A binder at this site has to satisfy the backbone hydrogen-bonding groups of a β-strand, cover the hydrophobic side chains around it, and accommodate nearby charges of both signs. The site belongs to a bacterial ABC transporter permease, possibly a single domain of it, and the binder is a nanobody. All structures and effects on binding described here are computed predictions, not laboratory measurements.

Target sequence: MYKIDPAKTELAEEFKANPFGPHSAELQKVLNVMRWEPMEGKHVLVNTVPHKEWCLAQLPGKRGVPVTLHEDVKFTDLGEAEWHIFKIRWKKHTGVELEG

Starting nanobody: QLQLQESGPGLVKPSETLSLTCTVSGGFDTSGLYAWGWIRQPPGKGLEWIGHILSSGRAYYNPSLENRVTISVDTSKNQFSLKLSSVTAADTAVYYCARENVITGLPPEDLEDYRGQGTLVTVSS

Computed backbone of the complex, before any changes:
Amino acid sequence: MYKIDPAKTELAEEFKANPFGPHSAELQKVLNVMRWEPMEGKHVLVNTVPHKEWCLAQLPGKRGVPVTLHEDVKFTDLGEAEWHIFKIRWKKHTGVELEG
Amino acid sequence: QLQLQESGPGLVKPSETLSLTCTVSGGFDTSGLYAWGWIRQPPGKGLEWIGHILSSGRAYYNPSLENRVTISVDTSKNQFSLKLSSVTAADTAVYYCARENVITGLPPEDLEDYRGQGTLVTVSS
Repeated sequence: MYKIDPAKTELAEEFKANPFGPHSAELQKVLNVMRWEPMEGKHVLVNTVPHKEWCLAQLPGKRGVPVTLHEDVKFTDLGEAEWHIFKIRWKKHTGVELEG
Repeated sequence: QLQLQESGPGLVKPSETLSLTCTVSGGFDTSGLYAWGWIRQPPGKGLEWIGHILSSGRAYYNPSLENRVTISVDTSKNQFSLKLSSVTAADTAVYYCARENVITGLPPEDLEDYRGQGTLVTVSS
């Protein structure tokens, strides 16, 4: 399994500059590891208002249980929202917080 | 396959409440991956999002509709509904119900949006 190297912050900088891709091969490996996280407690975005608003949320990992909305964490720019989730996942996998 | 069908009166008097029901056949999924919503298209104009309700029970509405809107779900009947109060001629439109994929960051392969055929509601005395 690919392990995210916390020293390779240039991969995080690449994602921040271009969250939607296309991405370098190594950044794609980072993103694949992050996206294969278990469903229970997984951070996702809920498009609360189409085209205008996204809210940070976490999946419960159980059928019939609704997502947990973090209503104090909302975005009007999807790129900014994707960067926020990337930082959460980077810290989860590496133990190191990204700046910005 | 999933099918959505709008039903309700096609004619509503000014100042009254417009009330529509959407019946969902082929699977009313209460998972957290979808919202159940309403959109409309006034004559000669573009689509306008009215609002939707999430599996959590939290509803979000178009701010331009000033809290005149209530969306609710009756899972025992596989239905969700729209109530739009205090209608005027400006509320004349084709109304569509929809299932919306509102979760980003998951593979969307089986998470397509679906819409009904639409029903014309005319507001007239």

Numbering runs sequentially along each chain and follows no antibody scheme. Initially, Val102 and Thr104 of the binder's CDR3 loop pair backbone to backbone with target Asn47 and Leu45. CDR2 lies against target Val46, Thr48, Pro66 and Leu69, while framework Trp49 covers target Val49 and Pro50. Every change is made in the binder, and each variant is built from and compared with the reference, the best design so far.

Tryptophan in place of His52 ranks far lower than the starting design. This CDR2 histidine hydrogen-bonds to the backbone of target Thr48, whereas the tryptophan variant cannot be placed reliably on the target. The larger ring probably cannot reproduce that bond in the space available.

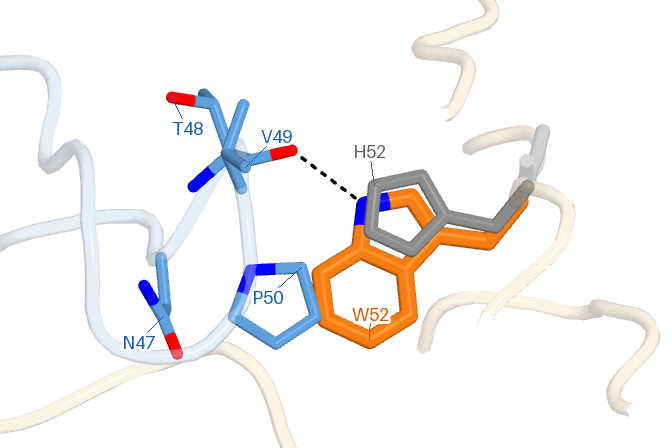
Tryptophan in place of His52 near target Asn47, Thr48 and Pro50, with the old side chain gray, the new one orange and target residues blue. Each close-up shows one of several predicted models, with close polar atoms joined by dashes; the text goes by what most predictions agree on, which may be fewer bonds.

Leucine in place of Ser55 is expected to help. The CDR2 serine only grazes target Pro66, and the leucine finds no lasting partner. Elsewhere, binder Thr104 loses its side-chain hydrogen bond to target Leu45 but keeps the backbone pairing. These contacts do not explain the gain. Leu55 is carried into the new reference.

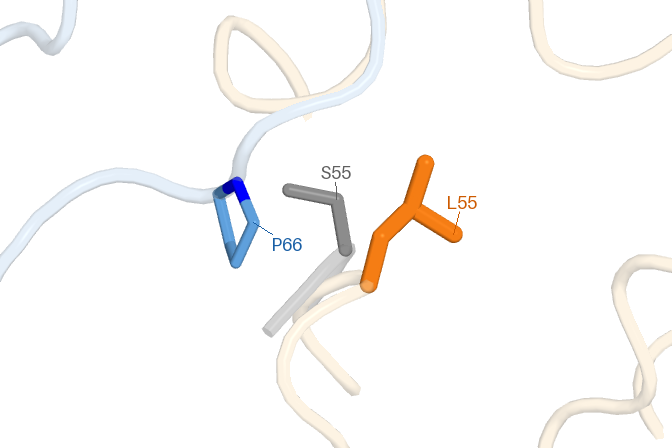
Leucine in place of Ser55, beside target Pro66.

Phenylalanine in place of His52, arginine in place of Leu55 and serine in place of Gly105 are together predicted to be very damaging. No dependable complex emerges. Leu55 has no steady contact to lose and Gly105 merely brushes target Arg89, so suspicion falls on position 52, where a phenyl ring cannot hydrogen-bond to target Thr48.

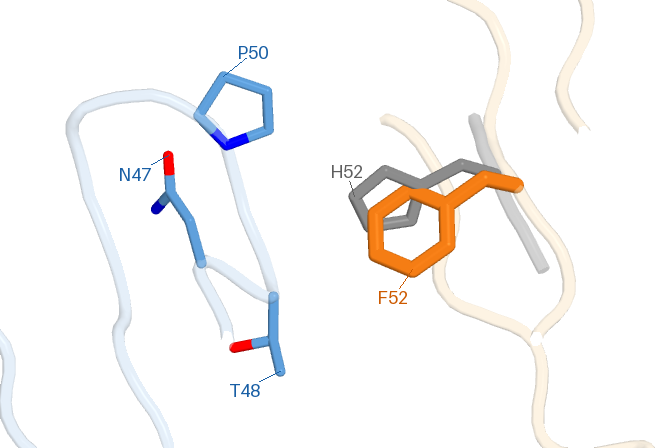
Phenylalanine in place of His52, near target Asn47, Thr48 and Pro50.

A variant with threonine in place of Tyr60, methionine in place of Pro107 and arginine in place of Glu109 ranks far worse. In CDR2, position 60 shifts from target Thr48 to Val49, which binder Trp49 stops covering. In CDR3, position 107 trades target Trp36 for Met39, Lys42 and Val44, and position 109 loses its faint contact with target Met39. The loop also gains hydrogen bonds to target Glu82 and packing on Met34, so new contacts alone do not guarantee a better design.

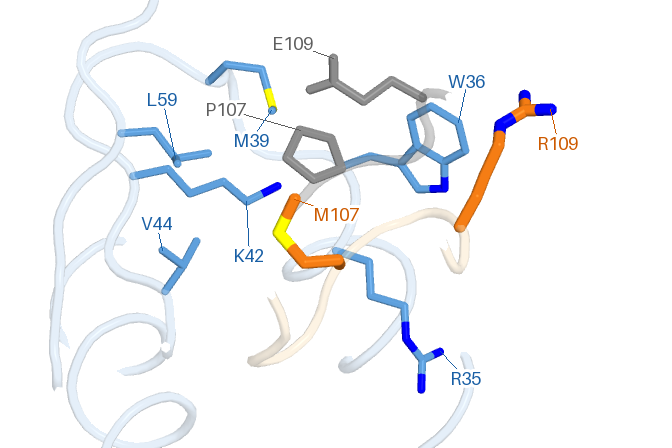
Methionine in place of Pro107 and arginine in place of Glu109 near target Trp36, Met39 and Lys42, with the old binder laid onto the new pose.

Phenylalanine in place of Thr104, with histidine in place of Glu109, is predicted to weaken binding greatly. In the reference, Thr104 pairs with the backbone of target Leu45, and Glu109 hardly reaches target Met39. The variant has no trustworthy bound structure, and the two effects cannot be separated.

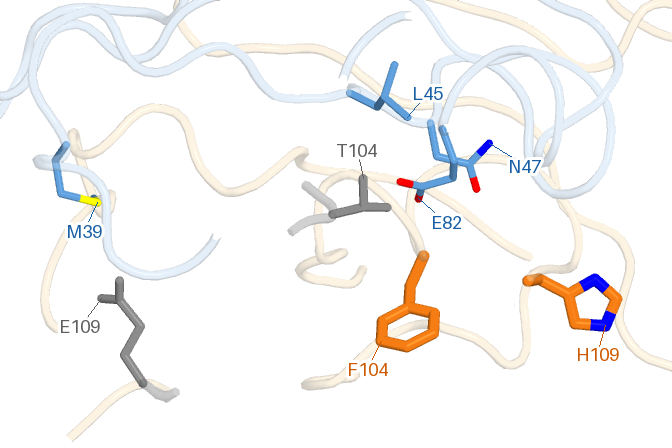
Phenylalanine in place of Thr104 and histidine in place of Glu109, laid onto the earlier design's pose near target Met39, Leu45 and Asn47.

Phenylalanine in place of Leu54 ranks much lower. The CDR2 leucine rests on target Leu69, but the ring settles on target Val46. Binder Tyr60 picks up target Leu69, and binder Val102 stops packing on target Asn47. Both side chains are hydrophobic, so the likely problem is shape, with a rigid ring disturbing its neighbours.

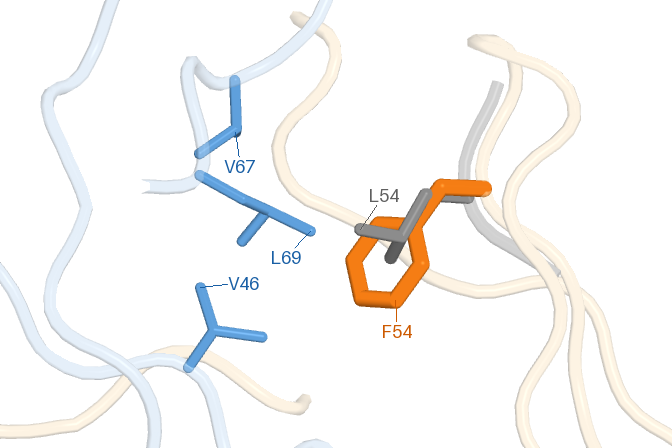
Phenylalanine in place of Leu54, among target Val46, Val67 and Leu69.

Leucine in place of Val102 plus isoleucine in place of Thr104 is expected to hurt badly. The original residues form the backbone pairing with target Asn47 and Leu45, and Val102 also lies against target Val46. The variant's position is uncertain. Bulkier aliphatic groups may, in this combination, keep the backbones from lining up.

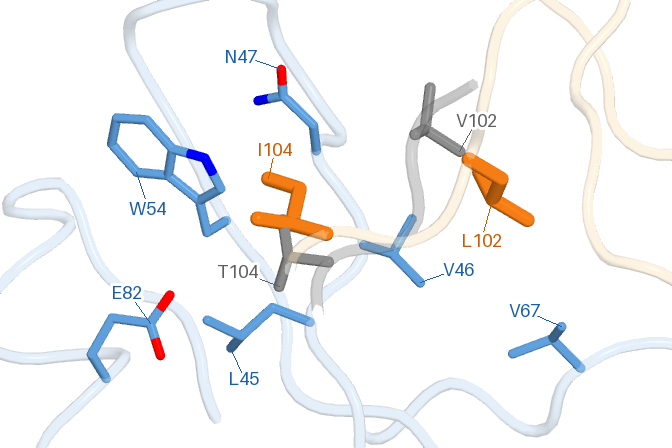
Leucine in place of Val102 and isoleucine in place of Thr104, along target Leu45, Val46 and Asn47.

With threonine in place of His52 and tyrosine in place of Thr104, the design ranks far worse. Both original residues bond to the target's backbone, at Thr48 and Leu45 respectively, and no convincing complex is modelled without them. Threonine may be too short to stand in for histidine, though the tyrosine could also contribute.

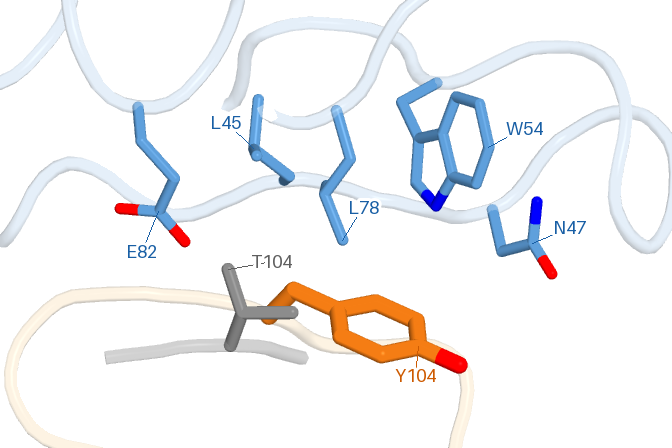
Tyrosine in place of Thr104, near target Leu45, Trp54 and Leu78.

Lysine in place of Ser56, phenylalanine in place of Arg58 and isoleucine in place of Leu106 are predicted to be severely damaging. In the reference, Ser56 touches target Pro66, Arg58 forms a salt bridge with target Glu71, and Leu106 skims target Arg35, Lys42, Val44 and Leu59. The variant has no reliable placement. Phenylalanine cannot keep the salt bridge, which is one plausible cause.

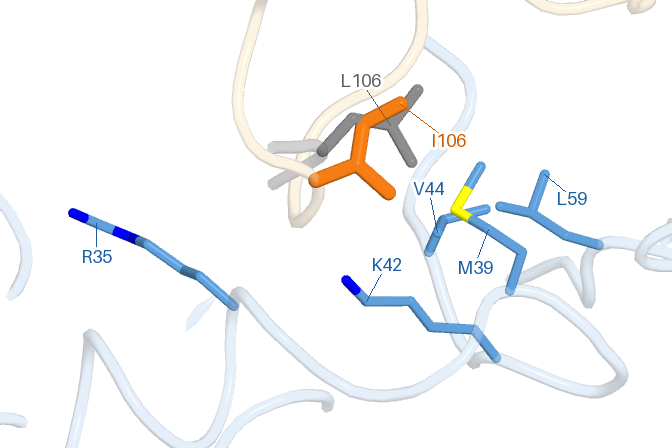
Isoleucine in place of Leu106, near target Arg35, Lys42 and Val44.

Phenylalanine in place of Leu54, now with threonine in place of Tyr60, ranks far lower. The replaced side chains cover target Leu69 and Thr48, and the new contacts cannot be assigned with confidence. Both changes have already appeared in low-ranking variants, which suggests that this face of CDR2 depends on a close fit.

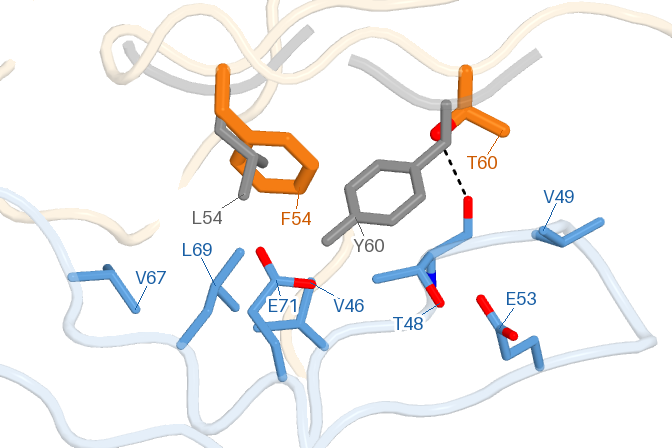
Phenylalanine in place of Leu54 and threonine in place of Tyr60, near target Val46, Thr48 and Leu69.

Leucine in place of Pro107 is predicted to be tolerated, ranking about level with the reference. The proline lies on target Trp36, while the leucine lies on target Met39 and hydrogen-bonds through its backbone to target Arg35. Binder Leu106 adds packing on target Arg35 and a backbone hydrogen bond to target Lys42. The loop seems to exchange one arrangement for a comparable one, and the change is not kept.

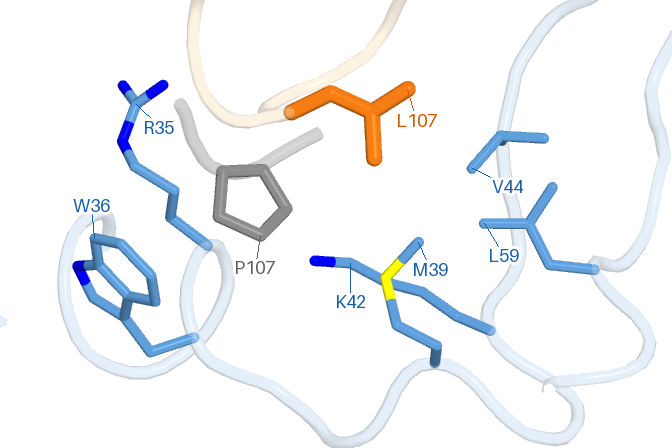
Leucine in place of Pro107, near target Arg35, Trp36 and Met39.

Asparagine in place of Thr30, valine in place of Leu33 and methionine in place of Pro108 are expected to hurt. In CDR1, position 30 goes from grazing target Arg63 to packing and backbone pairing with target Gly64. However, the shorter Val33 loses leucine's contact with target Met39 and Leu59, and Met108 loses proline's light touch on target Arg35. The lost hydrophobic packing may outweigh the new bond.

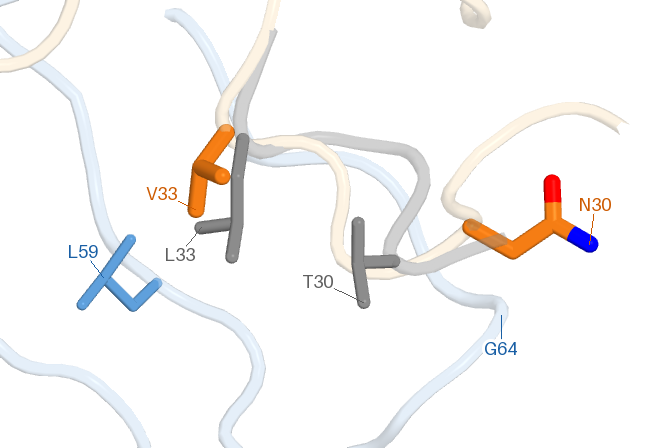
Asparagine in place of Thr30 and valine in place of Leu33 near target Leu59 and Gly64, with the old binder laid onto the new pose.

Aspartate in place of Asn101, phenylalanine in place of Thr104 and serine in place of Pro107 rank much worse together. Position 101 has no steady contact before or after, and Ser107 gives up the packing on target Trp36. Phe104 touches target Leu45 but lacks the backbone pairing, a loss that may matter more than binder Tyr60's new hydrogen bond to target Glu71.

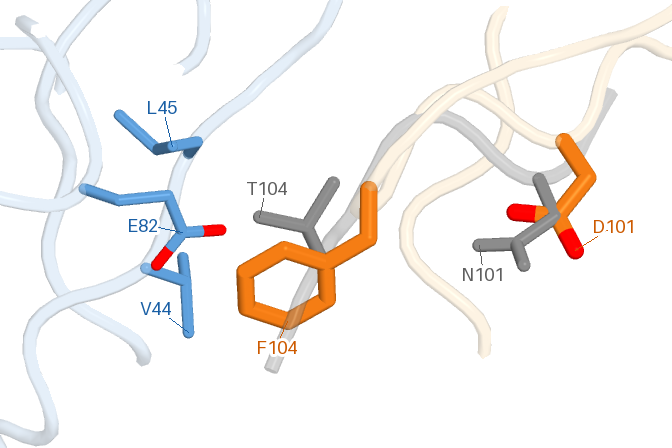
Aspartate in place of Asn101 and phenylalanine in place of Thr104, near target Val44, Leu45 and Glu82.

Glutamate in place of Gly32, phenylalanine in place of Thr104 and aspartate in place of Gly105 are predicted to strengthen binding. Here Phe104 keeps the backbone pairing with target Leu45 and packs against target Leu45, Asn47, Trp54 and Leu78. Asp105 forms salt bridges with target Lys42 and Arg89, which glycine cannot do. Glu32, like its predecessor, stays at the fringe near target Val67.

Elsewhere, binder His52 gains packing on target Thr48, binder Tyr60 bonds to target Glu71, and binder Leu106 meets target Glu82. Since Phe104 also occurs in two low-ranking variants, the aspartate may hold the loop where the ring fits, although no variant isolates this effect. All three changes enter the reference.

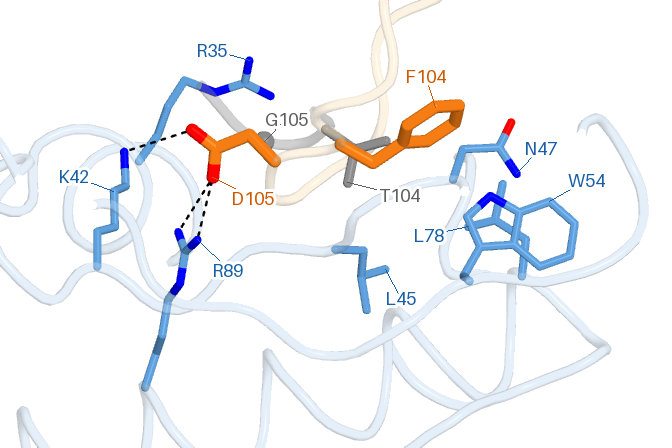
Phenylalanine in place of Thr104 and aspartate in place of Gly105, among target Lys42, Leu45, Trp54, Leu78 and Arg89.

Histidine in place of Glu109, on its own, ranks far below this new reference. Glu109 now forms a salt bridge with target Arg35, and the mostly neutral histidine finds no stable partner. Binder Pro107 also loses its packing on target Leu31 and its backbone hydrogen bond to target Arg35. The charge pair apparently supports this arrangement of the loop.

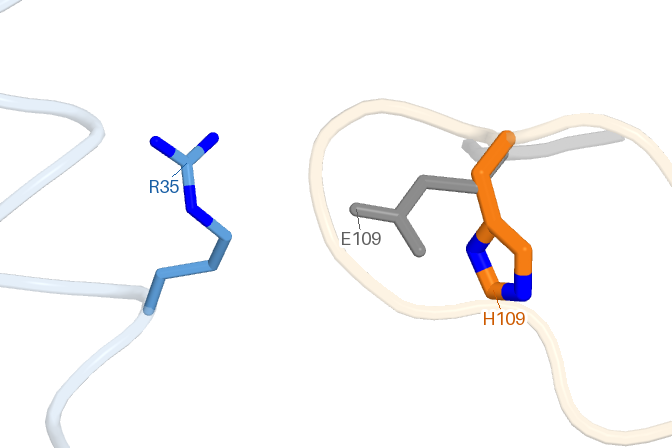
Histidine in place of Glu109, beside target Arg35.

Histidine in place of each of Arg58, Tyr60 and Pro108 is predicted to be highly damaging. In the reference, Arg58 and Tyr60 both engage target Glu71, Tyr60 covers target Thr48, and Pro108 sits against target Phe20, Leu78 and Glu82. No clear binding mode remains. Histidine probably lacks the reach and charge to preserve the network around target Glu71.

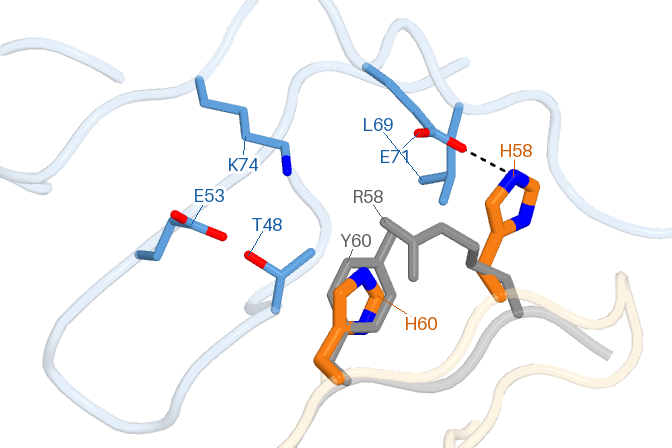
Histidine in place of Arg58 and Tyr60, near target Thr48, Glu71 and Lys74.

Arginine in place of Tyr60 with glutamine in place of Asp105 is expected to hurt greatly. The variant cannot be positioned with confidence. It lacks both the ring that lies on target Thr48 and the negative charge that pairs with target Lys42 and Arg89, and either loss could be responsible.

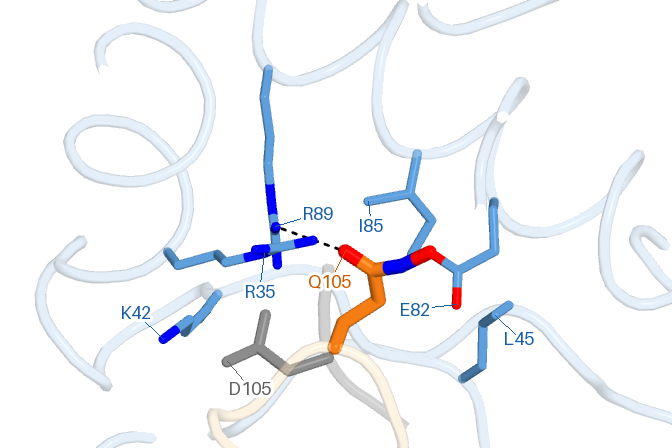
Glutamine in place of Asp105, near target Lys42 and Arg89.

Serine in place of His52 and phenylalanine in place of Leu106 rank far lower. In the current reference, Leu106 nestles among target Phe15, Leu31, Met34, Glu82, Ile85, Phe86 and Arg89, with a backbone hydrogen bond to target Arg35. The variant yields no credible complex. The ring may crowd this largely helical pocket, or serine may fall short of histidine's partner, target Thr48.

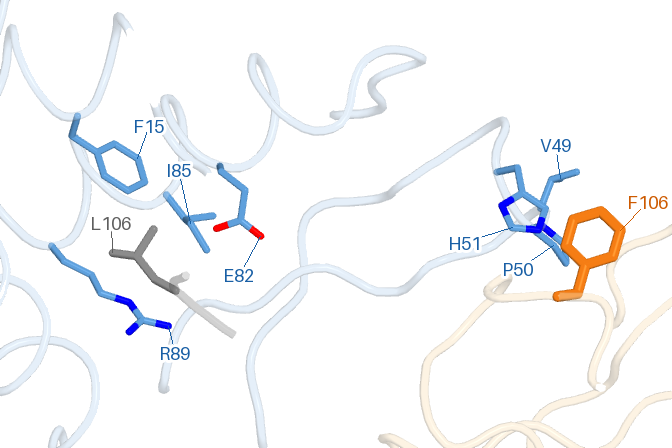
Phenylalanine in place of Leu106, laid onto the earlier design's pose, with target Phe15, Glu82, Ile85 and Arg89.

Glycine in place of Pro107 with histidine in place of Glu109 is predicted to be advantageous. Gly107 only brushes target Arg35 and Glu82, giving up proline's hold on target Leu31 and Arg35. His109 again forfeits the salt bridge, and binder Pro108 leaves target Phe20, Leu78 and Glu82. In return, binder Asp29 pairs with target Arg63, binder Asp105 packs on target Val44, and the backbone of binder Leu106 bonds to target Glu82.

Because His109 alone ranks far worse, Gly107 makes the difference, perhaps by letting a more flexible loop settle without the salt bridge. Both changes are kept.

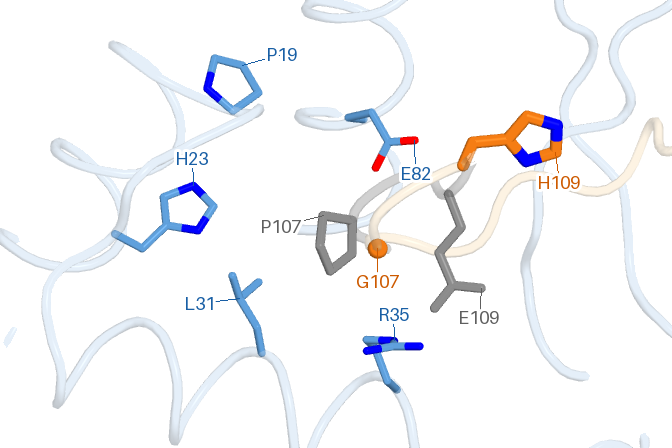
Glycine in place of Pro107 and histidine in place of Glu109, near target Leu31, Arg35 and Glu82.

This variant is the best overall. It carries Glu32, Leu55, Phe104, Asp105, Gly107 and His109, ranks far higher than the starting nanobody, and has a confidently predicted interface.

Final nanobody: QLQLQESGPGLVKPSETLSLTCTVSGGFDTSELYAWGWIRQPPGKGLEWIGHILLSGRAYYNPSLENRVTISVDTSKNQFSLKLSSVTAADTAVYYCARENVIFDLGPHDLEDYRGQGTLVTVSS

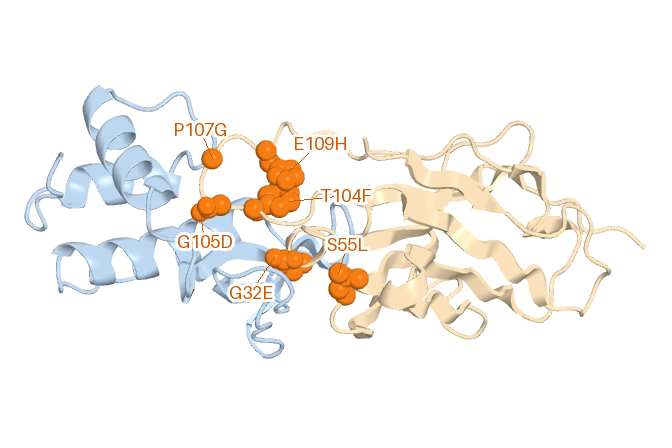
The whole final complex, with the target pale blue, the binder pale orange and the side chains that differ from the start as orange spheres.

The predictions favor a binder whose CDR3 pairs with the backbone of target Leu45 and Asn47 and covers the surrounding surface. That means compact hydrophobic residues at binder positions 102 and 103, phenylalanine at 104 accompanied by a carboxylate at 105 for target Lys42 and Arg89, and leucine at 106 for the helical pocket. In CDR2 they favor histidine at 52 for the backbone of target Thr48, leucine at 54 for target Leu69, and Arg58 and Tyr60 for target Glu71. Binder Asp29, Trp49 and Ser56 complete the interface, and Leu55 is preferred without an evident contact.

The predictions argue against an aromatic ring at 54, and against combinations that replace His52, disturb the backbone pairing or remove the charge at 58 or 105. Positions 107 and 109 are best chosen together, since losing the glutamate at 109 is predicted to be costly with proline at 107 and acceptable with glycine there.